Researcher: The site we are targeting sets a mixed chemical problem. A helix offers greasy surface, including a tryptophan and a valine, with acidic and basic side chains set among it, while a nearby loop adds a proline, a lysine and an arginine. A binder has to cover the greasy part and still answer each charge with its opposite. The target is the polymerase nucleotidyl transferase domain-containing protein from Cyanobacteriota, and the binder is an antibody Fv.

Target sequence: MQNTPKRECRSTTCCSHGHLSTRQYASTKAMITEKQIHRLCQAIDQQFKPEKIILFGSYAYGSPRADSDVDLLIVIPHKIRNTEMAMAIWRAIQPNFPVDLIVRSPSELVWRYQEYDPLIRTAVDQGTVLYS

Starting binder, heavy chain (HC) then light chain (LC): VH: QVQLQQSDAELVKPGASVKISCKASGYTSTDFGIHWVKQKPEQGLEWIGYIDTEDDSIKYNEKFKGKATLTADKSSSTAYMQLNSLTSEDSAVYFCKMFPLDYWGQGTTLTVSS VL: DIVMTQSQKFMSTSLGNRVSVTCKASQNIRRLLAWFQQKPGQSPKTLIYSANYRHSGVPDRFTGSGSGTDFTLTINNVQSEDLAEYFCQQDYSIRLTFGGGTKLEIK

Folding the sequences together gives this model.
């Protein structure tokens, strides 16, 4: 019976997250690859034209596990709730692997950075800008 | 639709305190941010402070520290601003403004009269 | 504080004309600038955010432009309901600051 909607979120064959001790691991679950992340961000960029997409969390500067979500910060002008914008992106793109979409307007990004918001500081200072 | 309803106009004597409310309705999230803004005739708009129930942060304009106290009640979706030690300089219209949804309350007129 | 300056306090125009309201910031605020309208006895209404994005329900005759320190709100085909005061506001900091306002009269 097919119980998994998407197979790629369980493969580690193309994901190199910094270290190679995991490739000798016969039961290693699938890691999300750089190619998968890039394709997702490209789709977001094409439909929504965000000012910036930042990869943060374990896939950017940590050691992701097979059950780790990909964390994306989407910087896009809007005047609705952040969670509503994130849901709109999710519904339109329908990611096929575990991903957390965090949305902030450019203004909120700038002022939260100035005010030392821990999530924003970490994402901006340590994250990887995938699109801008 | 989302609305910000502020408390009624106040006429008070110098030295008193007042607490102005700003209630959000038609809004399904308990997390919101509220700016407070003072408007005097001929003097324009002046930012008082910001309170956010998502991260529990409160920011004040330095000029209003000690004058204004911002609080909020998530269960009733209401933000409050208390103004202390009132003088005629505090007579103004006070607005709340929601963040990130850019809605303004209708304003609360405060008159401090001896 | 980021000082926002609207050099014109008053402007007069006629129905159907085009009018421009200007705003200058004391420092580079990128495109993080909003415009709002306030009619007598009413609460403010946001027209433009992020320099040139129209807020929901705002007629397309309102346009915003500029970046850095110099910003313009343009009202095309002025209508009688445009009688109001117009303010700029920077969104660069959580500590909001506002222009002094420009009152538009319609002859």
């Amino acid at each position: 019976m097919q119980n998994t909607p998407k197979r790629e979120c369980r493969s580690t064959t193309c994901c190199s997250h910094g270290h190679l001790s995991t490739r000798q691991y016969a039961s290693t679950k699938a890691m999300i690859t750089e190619k998968q992340i890039h394709r997702l961000c490209q789709a977001i960029d094409q439909q929504f034209k965000p000012e910036k997409i930042i990869l943060f969390g374990s896939y950017a500067y940590g050691s992701p596990r097979a059950d780790s979500d990909v964390d994306l910060l989407i910087v896009i002008p809007h005047k609705i709730r952040n969670t509503e914008m994130a849901m709109a992106i999710w519904r339109a793109i329908q990611p096929n692997f575990p991903v957390d979409l965090i949305v902030r307007s450019p203004s909120e990004l700038v002022w939260r950075y100035q005010e030392y918001d821990p999530l924003i500081r970490t994402a901006v200072d340590q994250g990887t800008v995938l699109y801008s | 639709q989302v609305q910000l309803q502020q408390s009624d106009a106040e006429l008070v004597k110098p030295g008193a305190s007042v607490k102005i409310s700003c209630k959000a309705s038609g809004y399904t999230s308990t997390d919101f941010g509220i700016h407070w803004v003072k408007q005097k005739p001929e003097q324009g708009l002046e930012w008082i402070g910001y309170i956010d129930t998502e991260d529990d942060s409160i920011k004040y304009n330095e000029k209003f520290k000690g004058k204004a106290t911002l609080t909020a009640d998530k269960s009733s979706s209401t933000a409050y601003m208390q103004l202390n030690s009132l003088t005629s300089e505090d007579s103004a219209v006070y607005f709340c403004k929601m963040f990130p949804l850019d809605y303004w309350g209708q304003g609360t007129t405060l008159t401090v009269s001896s | 504080d980021i000082v926002m300056t609207q050099s014109q306090k008053f402007m007069s125009t006629s129905l159907g004309n085009r009018v421009s309201v200007t705003c200058k910031a004391s420092q580079n605020i990128r495109r993080l600038l909003a415009w709002f309208q306030q009619k007598p006895g009413q609460s403010p209404k946001t027209l433009i955010y992020s320099a040139n994005y129209r807020h929901s329900g705002v007629p397309d005759r309102f346009t915003g432009s500029g970046s850095g320190t110099d910003f313009t709100l343009t009202i095309n085909n002025v209508q009688s309901e445009d009688l109001a005061e117009y303010f700029c506001q920077q969104d660069y900091s959580i500590r909001l600051t506002f222009g002094g306002g420009t009152k538009l009269e319609i002859k």

How does the starting design meet the site?

Modeller: Residues are numbered sequentially along each chain. On HC, D52 and D55 pair with the target's R112, K59 pairs with E115, F99 packs against E108 and W111, and L101 covers I80 and R81. On LC, L32 sits on P106, S107 and V110, Y49 covers P77, H78 and K79, and Y92 and I94 reach V110 and W111. Structures and binding effects alike are judged in silico, from a model's estimate of the interface; nothing is measured.

Researcher: What happens with HC Y50->I / LC S93->L?

Modeller: The pair is a far poorer predicted binder, so the starting design remains the running best. Y50, in CDR-H2, only grazes the target's W111, and S93, in CDR-L3, lightly touches W111 and Q114. With both changes the model no longer settles on a reliable pose, so there are no new contacts to read. Leucine is bulkier than serine and may crowd this spot, but the step cannot separate the two changes.

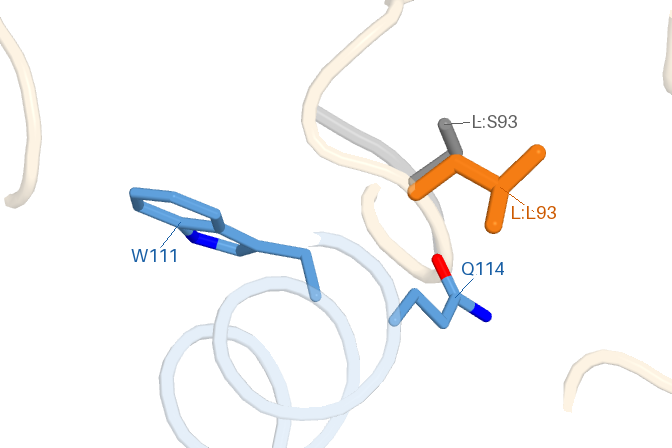
LC S93->L near target residues W111 and Q114, with the variant laid onto the earlier pose; the old side chain is gray, the new one orange and the target's residues blue. Each close-up shows one of several predicted models, with close polar atoms joined by dashes; a bond that most other predictions lack is treated as absent in the text.

Researcher: And HC D55->E / LC D91->E?

Modeller: This step is predicted to improve binding by a large margin, and both changes carry forward into the running best. In CDR-H2, E55 keeps the salt bridge to the target's R112, though it also lies near D117, a like charge. In CDR-L3, E91 keeps its backbone hydrogen bond to S107 and adds a salt bridge to K79. HC D102 now pairs with K79 too. The likely gain is better-answered positive charge on the target, with the credit shared between the changes.

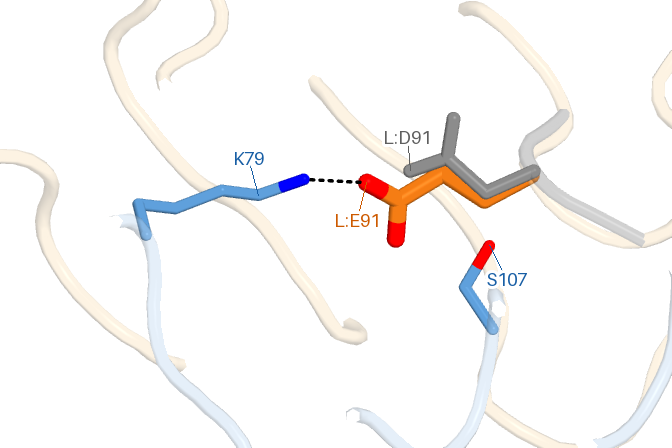
LC D91->E beside target residues K79 and S107, with the old binder laid onto the new pose.

Researcher: Next, HC F99->H / LC Y49->D?

Modeller: Predicted binding is severely impaired, and the running best stands. F99, in CDR-H3, packs on E108 and W111; Y49, a framework residue, covers P77, H78 and K79. The variant gives no dependable pose. Aspartate could in principle attract K79, but it is small and charged, and probably a poor substitute for an aromatic ring over P77. Histidine at 99 may contribute as well.

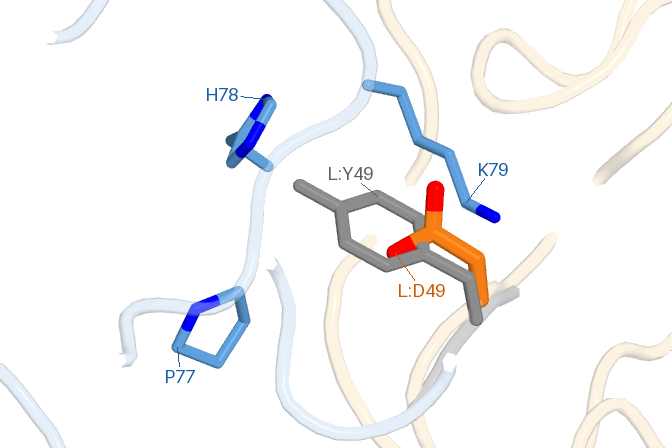
LC Y49->D at target residues P77, H78 and K79, with the variant laid onto the earlier pose.

Researcher: What about HC Y50->L / LC I94->M?

Modeller: It is a much poorer predicted binder, and neither change is kept. Y50 again has only slight contact with W111, whereas I94, in CDR-L3, packs against W111 and E115. The model finds no trustworthy placement for the variant. Methionine is greasy too, so lost polarity or charge does not explain the result there; the contacts leave the cause open.

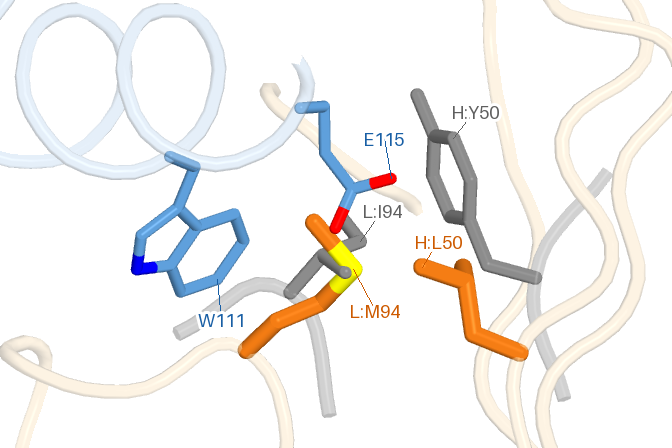
HC Y50->L and LC I94->M near target residues W111 and E115.

Researcher: How does HC P100->E / LC E91->T fare?

Modeller: Far worse by prediction, so the running best is unchanged. P100, in CDR-H3, lightly touches K79, I80 and R81, a region where an acid might seem welcome. E91 holds the salt bridge to K79 and the backbone bond to S107. The variant's pose is unreliable. Threonine carries no charge to pair with K79, which plausibly hurts, but the effect of E100 is not isolated.

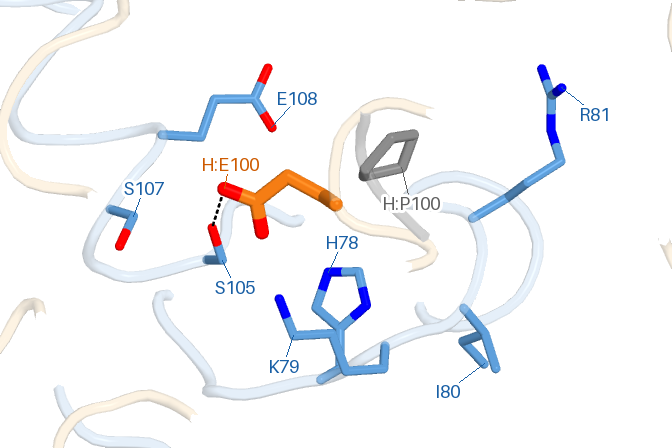
HC P100->E among target residues H78, K79, I80, R81, S105, S107 and E108.

Researcher: Then HC L101->N / LC Y92->F?

Modeller: This is a better predicted binder, a plain gain rather than a large one, and both changes join the running best. In CDR-H3, L101 gives up its packing on I80, and N101 merely brushes K79. In CDR-L3, F92 keeps the packing on V110 and Q114 and adds a backbone hydrogen bond to Q114. Losing the tyrosine's hydroxyl may suit greasy V110, though the step does not show which change helps.

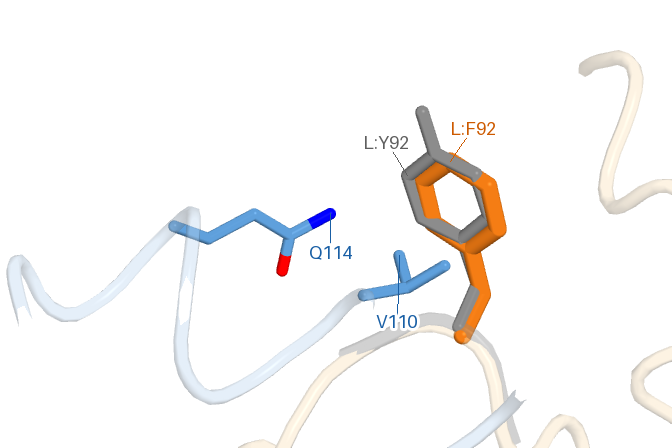
LC Y92->F beside target residues V110 and Q114.

Researcher: And HC F99->Y / LC Y49->W?

Modeller: The step is predicted to improve binding again, by a plain margin, and both changes are carried forward. Y99 still packs on W111 and now hydrogen-bonds to it, while W49 covers the same P77, H78 and K79 as before. LC R95 gains a salt bridge to E115. There are costs: HC D52 loses its salt bridge to R112, LC H55 its packing on K79, and F92 its backbone bond to Q114. Tryptophan's larger aromatic surface is a reasonable part of the explanation, not a proven one.

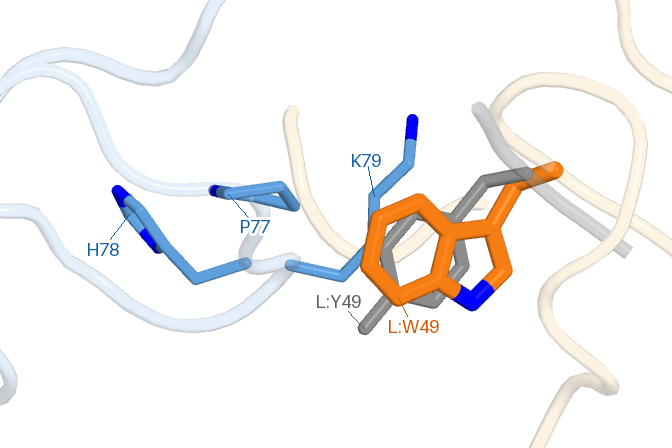
LC Y49->W over target residues P77, H78 and K79.

Researcher: What does HC D102->A / LC R31->I do?

Modeller: It impairs predicted binding heavily, and the running best holds. D102, in CDR-H3, both packs on K79 and forms a salt bridge with it; R31, in CDR-L1, has no steady contact with the target. No reliable pose emerges. Alanine removes the negative charge facing K79, the likelier source of trouble, although R31->I is not tested alone.

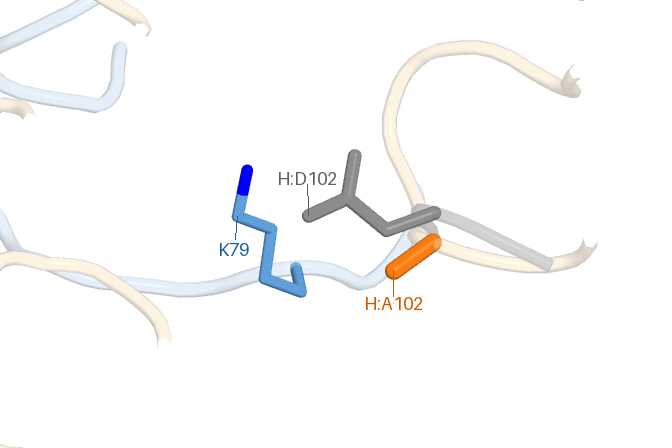
HC D102->A beside target residue K79, with the variant laid onto the earlier pose.

Researcher: HC S57->T / HC P100->E?

Modeller: A far poorer predicted binder, so neither change is kept. In CDR-H2, residue 57 makes no steady contact before or after. P100 lightly touches K79 and I80, and E100 loses even that. The binder also shifts on the target, breaking the salt bridges from HC E55 to R112 and from LC R30 to E51. Rigid proline may help shape the CDR-H3 loop, but that is only an inference.

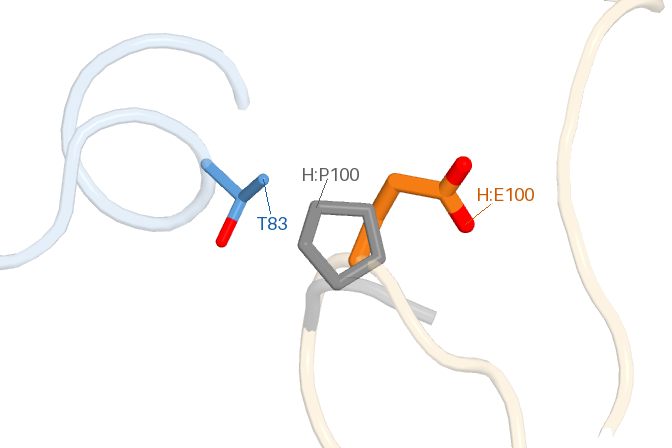
HC P100->E near target residue T83, with the old binder laid onto the new pose.

Researcher: LC W49->Y / LC Y53->V?

Modeller: Predicted binding drops sharply, and the running best stays put. Y49 still packs on P77, H78 and K79, but V53, in CDR-L2, loses the tyrosine's contact with P77. Elsewhere, I94 no longer packs on E115 and R95 loses its salt bridge there, while R31 gains one to E51. Valine is smaller and has no ring to lay against proline, a likely part of the loss.

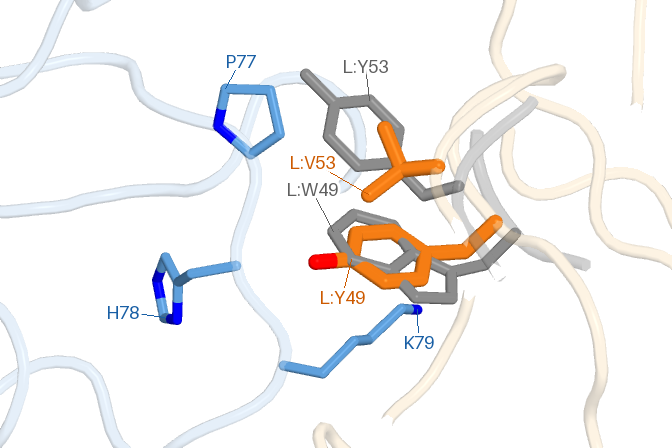
LC W49->Y and LC Y53->V near target residues P77, H78 and K79.

Researcher: HC E55->L / LC Y53->N?

Modeller: By prediction this is much worse, and both changes are dropped. L55 still packs on R112 but cannot form the salt bridge, even though it removes the like charge near D117. N53 loses the contact with P77. The missing charge opposite R112 probably matters, but the two losses arrive together.

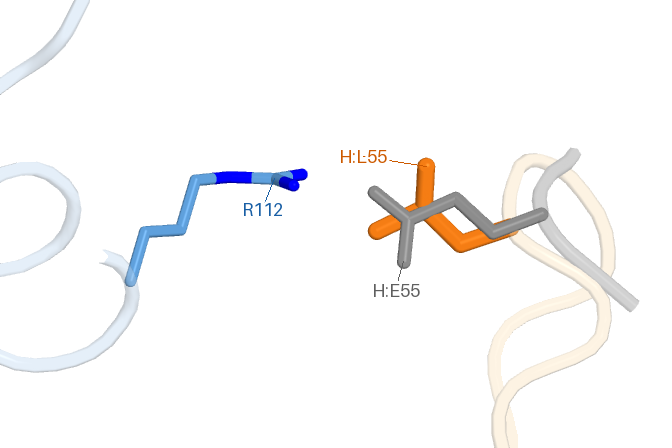
HC E55->L beside target residue R112.

Researcher: LC R31->Q / LC F92->D?

Modeller: The variant is a far poorer predicted binder, leaving the running best as it is. Neither R31 nor Q31 holds a steady target contact. D92 trades F92's packing on V110 and Q114 for a hydrogen bond to Q114. HC P100 gains packing on I80, but LC I94 loses E115. A charged side chain is a poor match for greasy V110, which is the simplest reading.

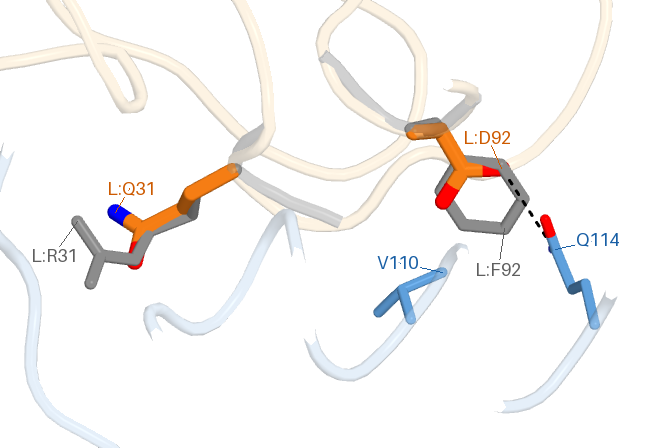
LC R31->Q and LC F92->D near target residues V110 and Q114, with the old binder laid onto the new pose.

Researcher: LC W49->H / LC E91->Y?

Modeller: This too is predicted to impair binding badly, and the running best is kept. W49 covers P77, H78 and K79; E91 pairs with K79 and bonds to S107 through its backbone. The model cannot place the variant with confidence. Tyrosine lacks the charge that answers K79, and histidine's smaller ring may add to the loss.

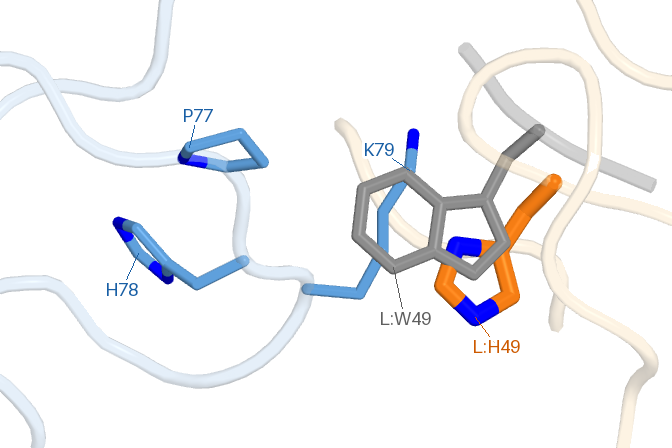
LC W49->H at target residues P77, H78 and K79, with the variant laid onto the earlier pose.

Researcher: HC K59->Q / HC D102->L?

Modeller: Much poorer by prediction, so neither change is adopted. K59, in CDR-H2, packs on E115 and forms a salt bridge with it; Q59 scarcely reaches it. L102 keeps packing on K79 but loses the salt bridge. LC I94 and R95 also let go of E115. Two neutral side chains replace two charges that had opposite partners, which fits the loss without dividing the blame.

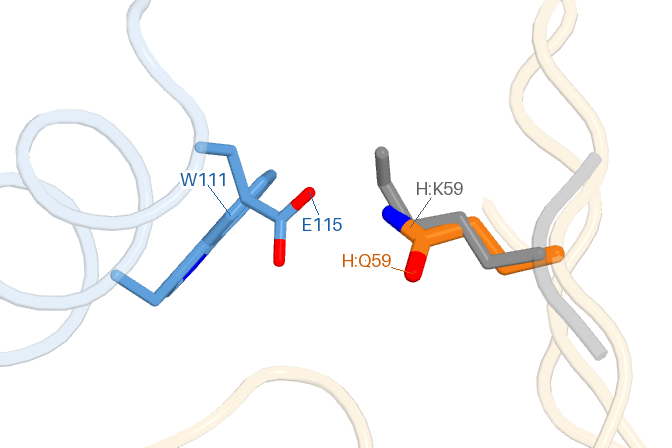
HC K59->Q near target residues W111 and E115.

Researcher: Which design is best overall, and what separates it from the start?

Modeller: The best is the design carrying HC D55->E, F99->Y and L101->N with LC Y49->W, D91->E and Y92->F. It is a far better predicted binder than the start, and the model is confident in its pose.

Final binder, HC then LC: VH: QVQLQQSDAELVKPGASVKISCKASGYTSTDFGIHWVKQKPEQGLEWIGYIDTEEDSIKYNEKFKGKATLTADKSSSTAYMQLNSLTSEDSAVYFCKMYPNDYWGQGTTLTVSS VL: DIVMTQSQKFMSTSLGNRVSVTCKASQNIRRLLAWFQQKPGQSPKTLIWSANYRHSGVPDRFTGSGSGTDFTLTINNVQSEDLAEYFCQQEFSIRLTFGGGTKLEIK

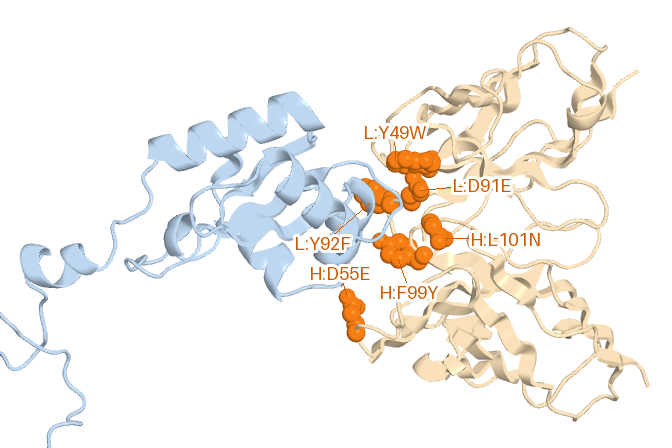
The whole final complex, with the target pale blue, the binder pale orange and the side chains that differ from the start shown as orange spheres.

Researcher: So what does this target want from a binder?

Modeller: The predictions favor opposite charges at fixed places. Acids suit HC 55 facing R112, and HC 102 and LC 91 facing K79; glutamate is the choice at 55 and 91, and every neutral replacement tried at these three positions comes with a large predicted loss. A base suits HC 59, facing E115.

Between the charges, they favor aromatic cover: tryptophan at LC 49 and tyrosine at LC 53 over the P77 loop, phenylalanine at LC 92 against V110, and tyrosine at HC 99 on W111. LC L32 and I94 supply further greasy contact, though L32 is never varied.

What to avoid is an acid at LC 49 or 92, a small or polar residue at LC 53, and, more tentatively, any change at HC Y50 or P100, which touch the target only lightly yet appear only in failing pairs. Since every step changes two residues, these are preferences to test one at a time, and whether any of these designs really binds remains unknown.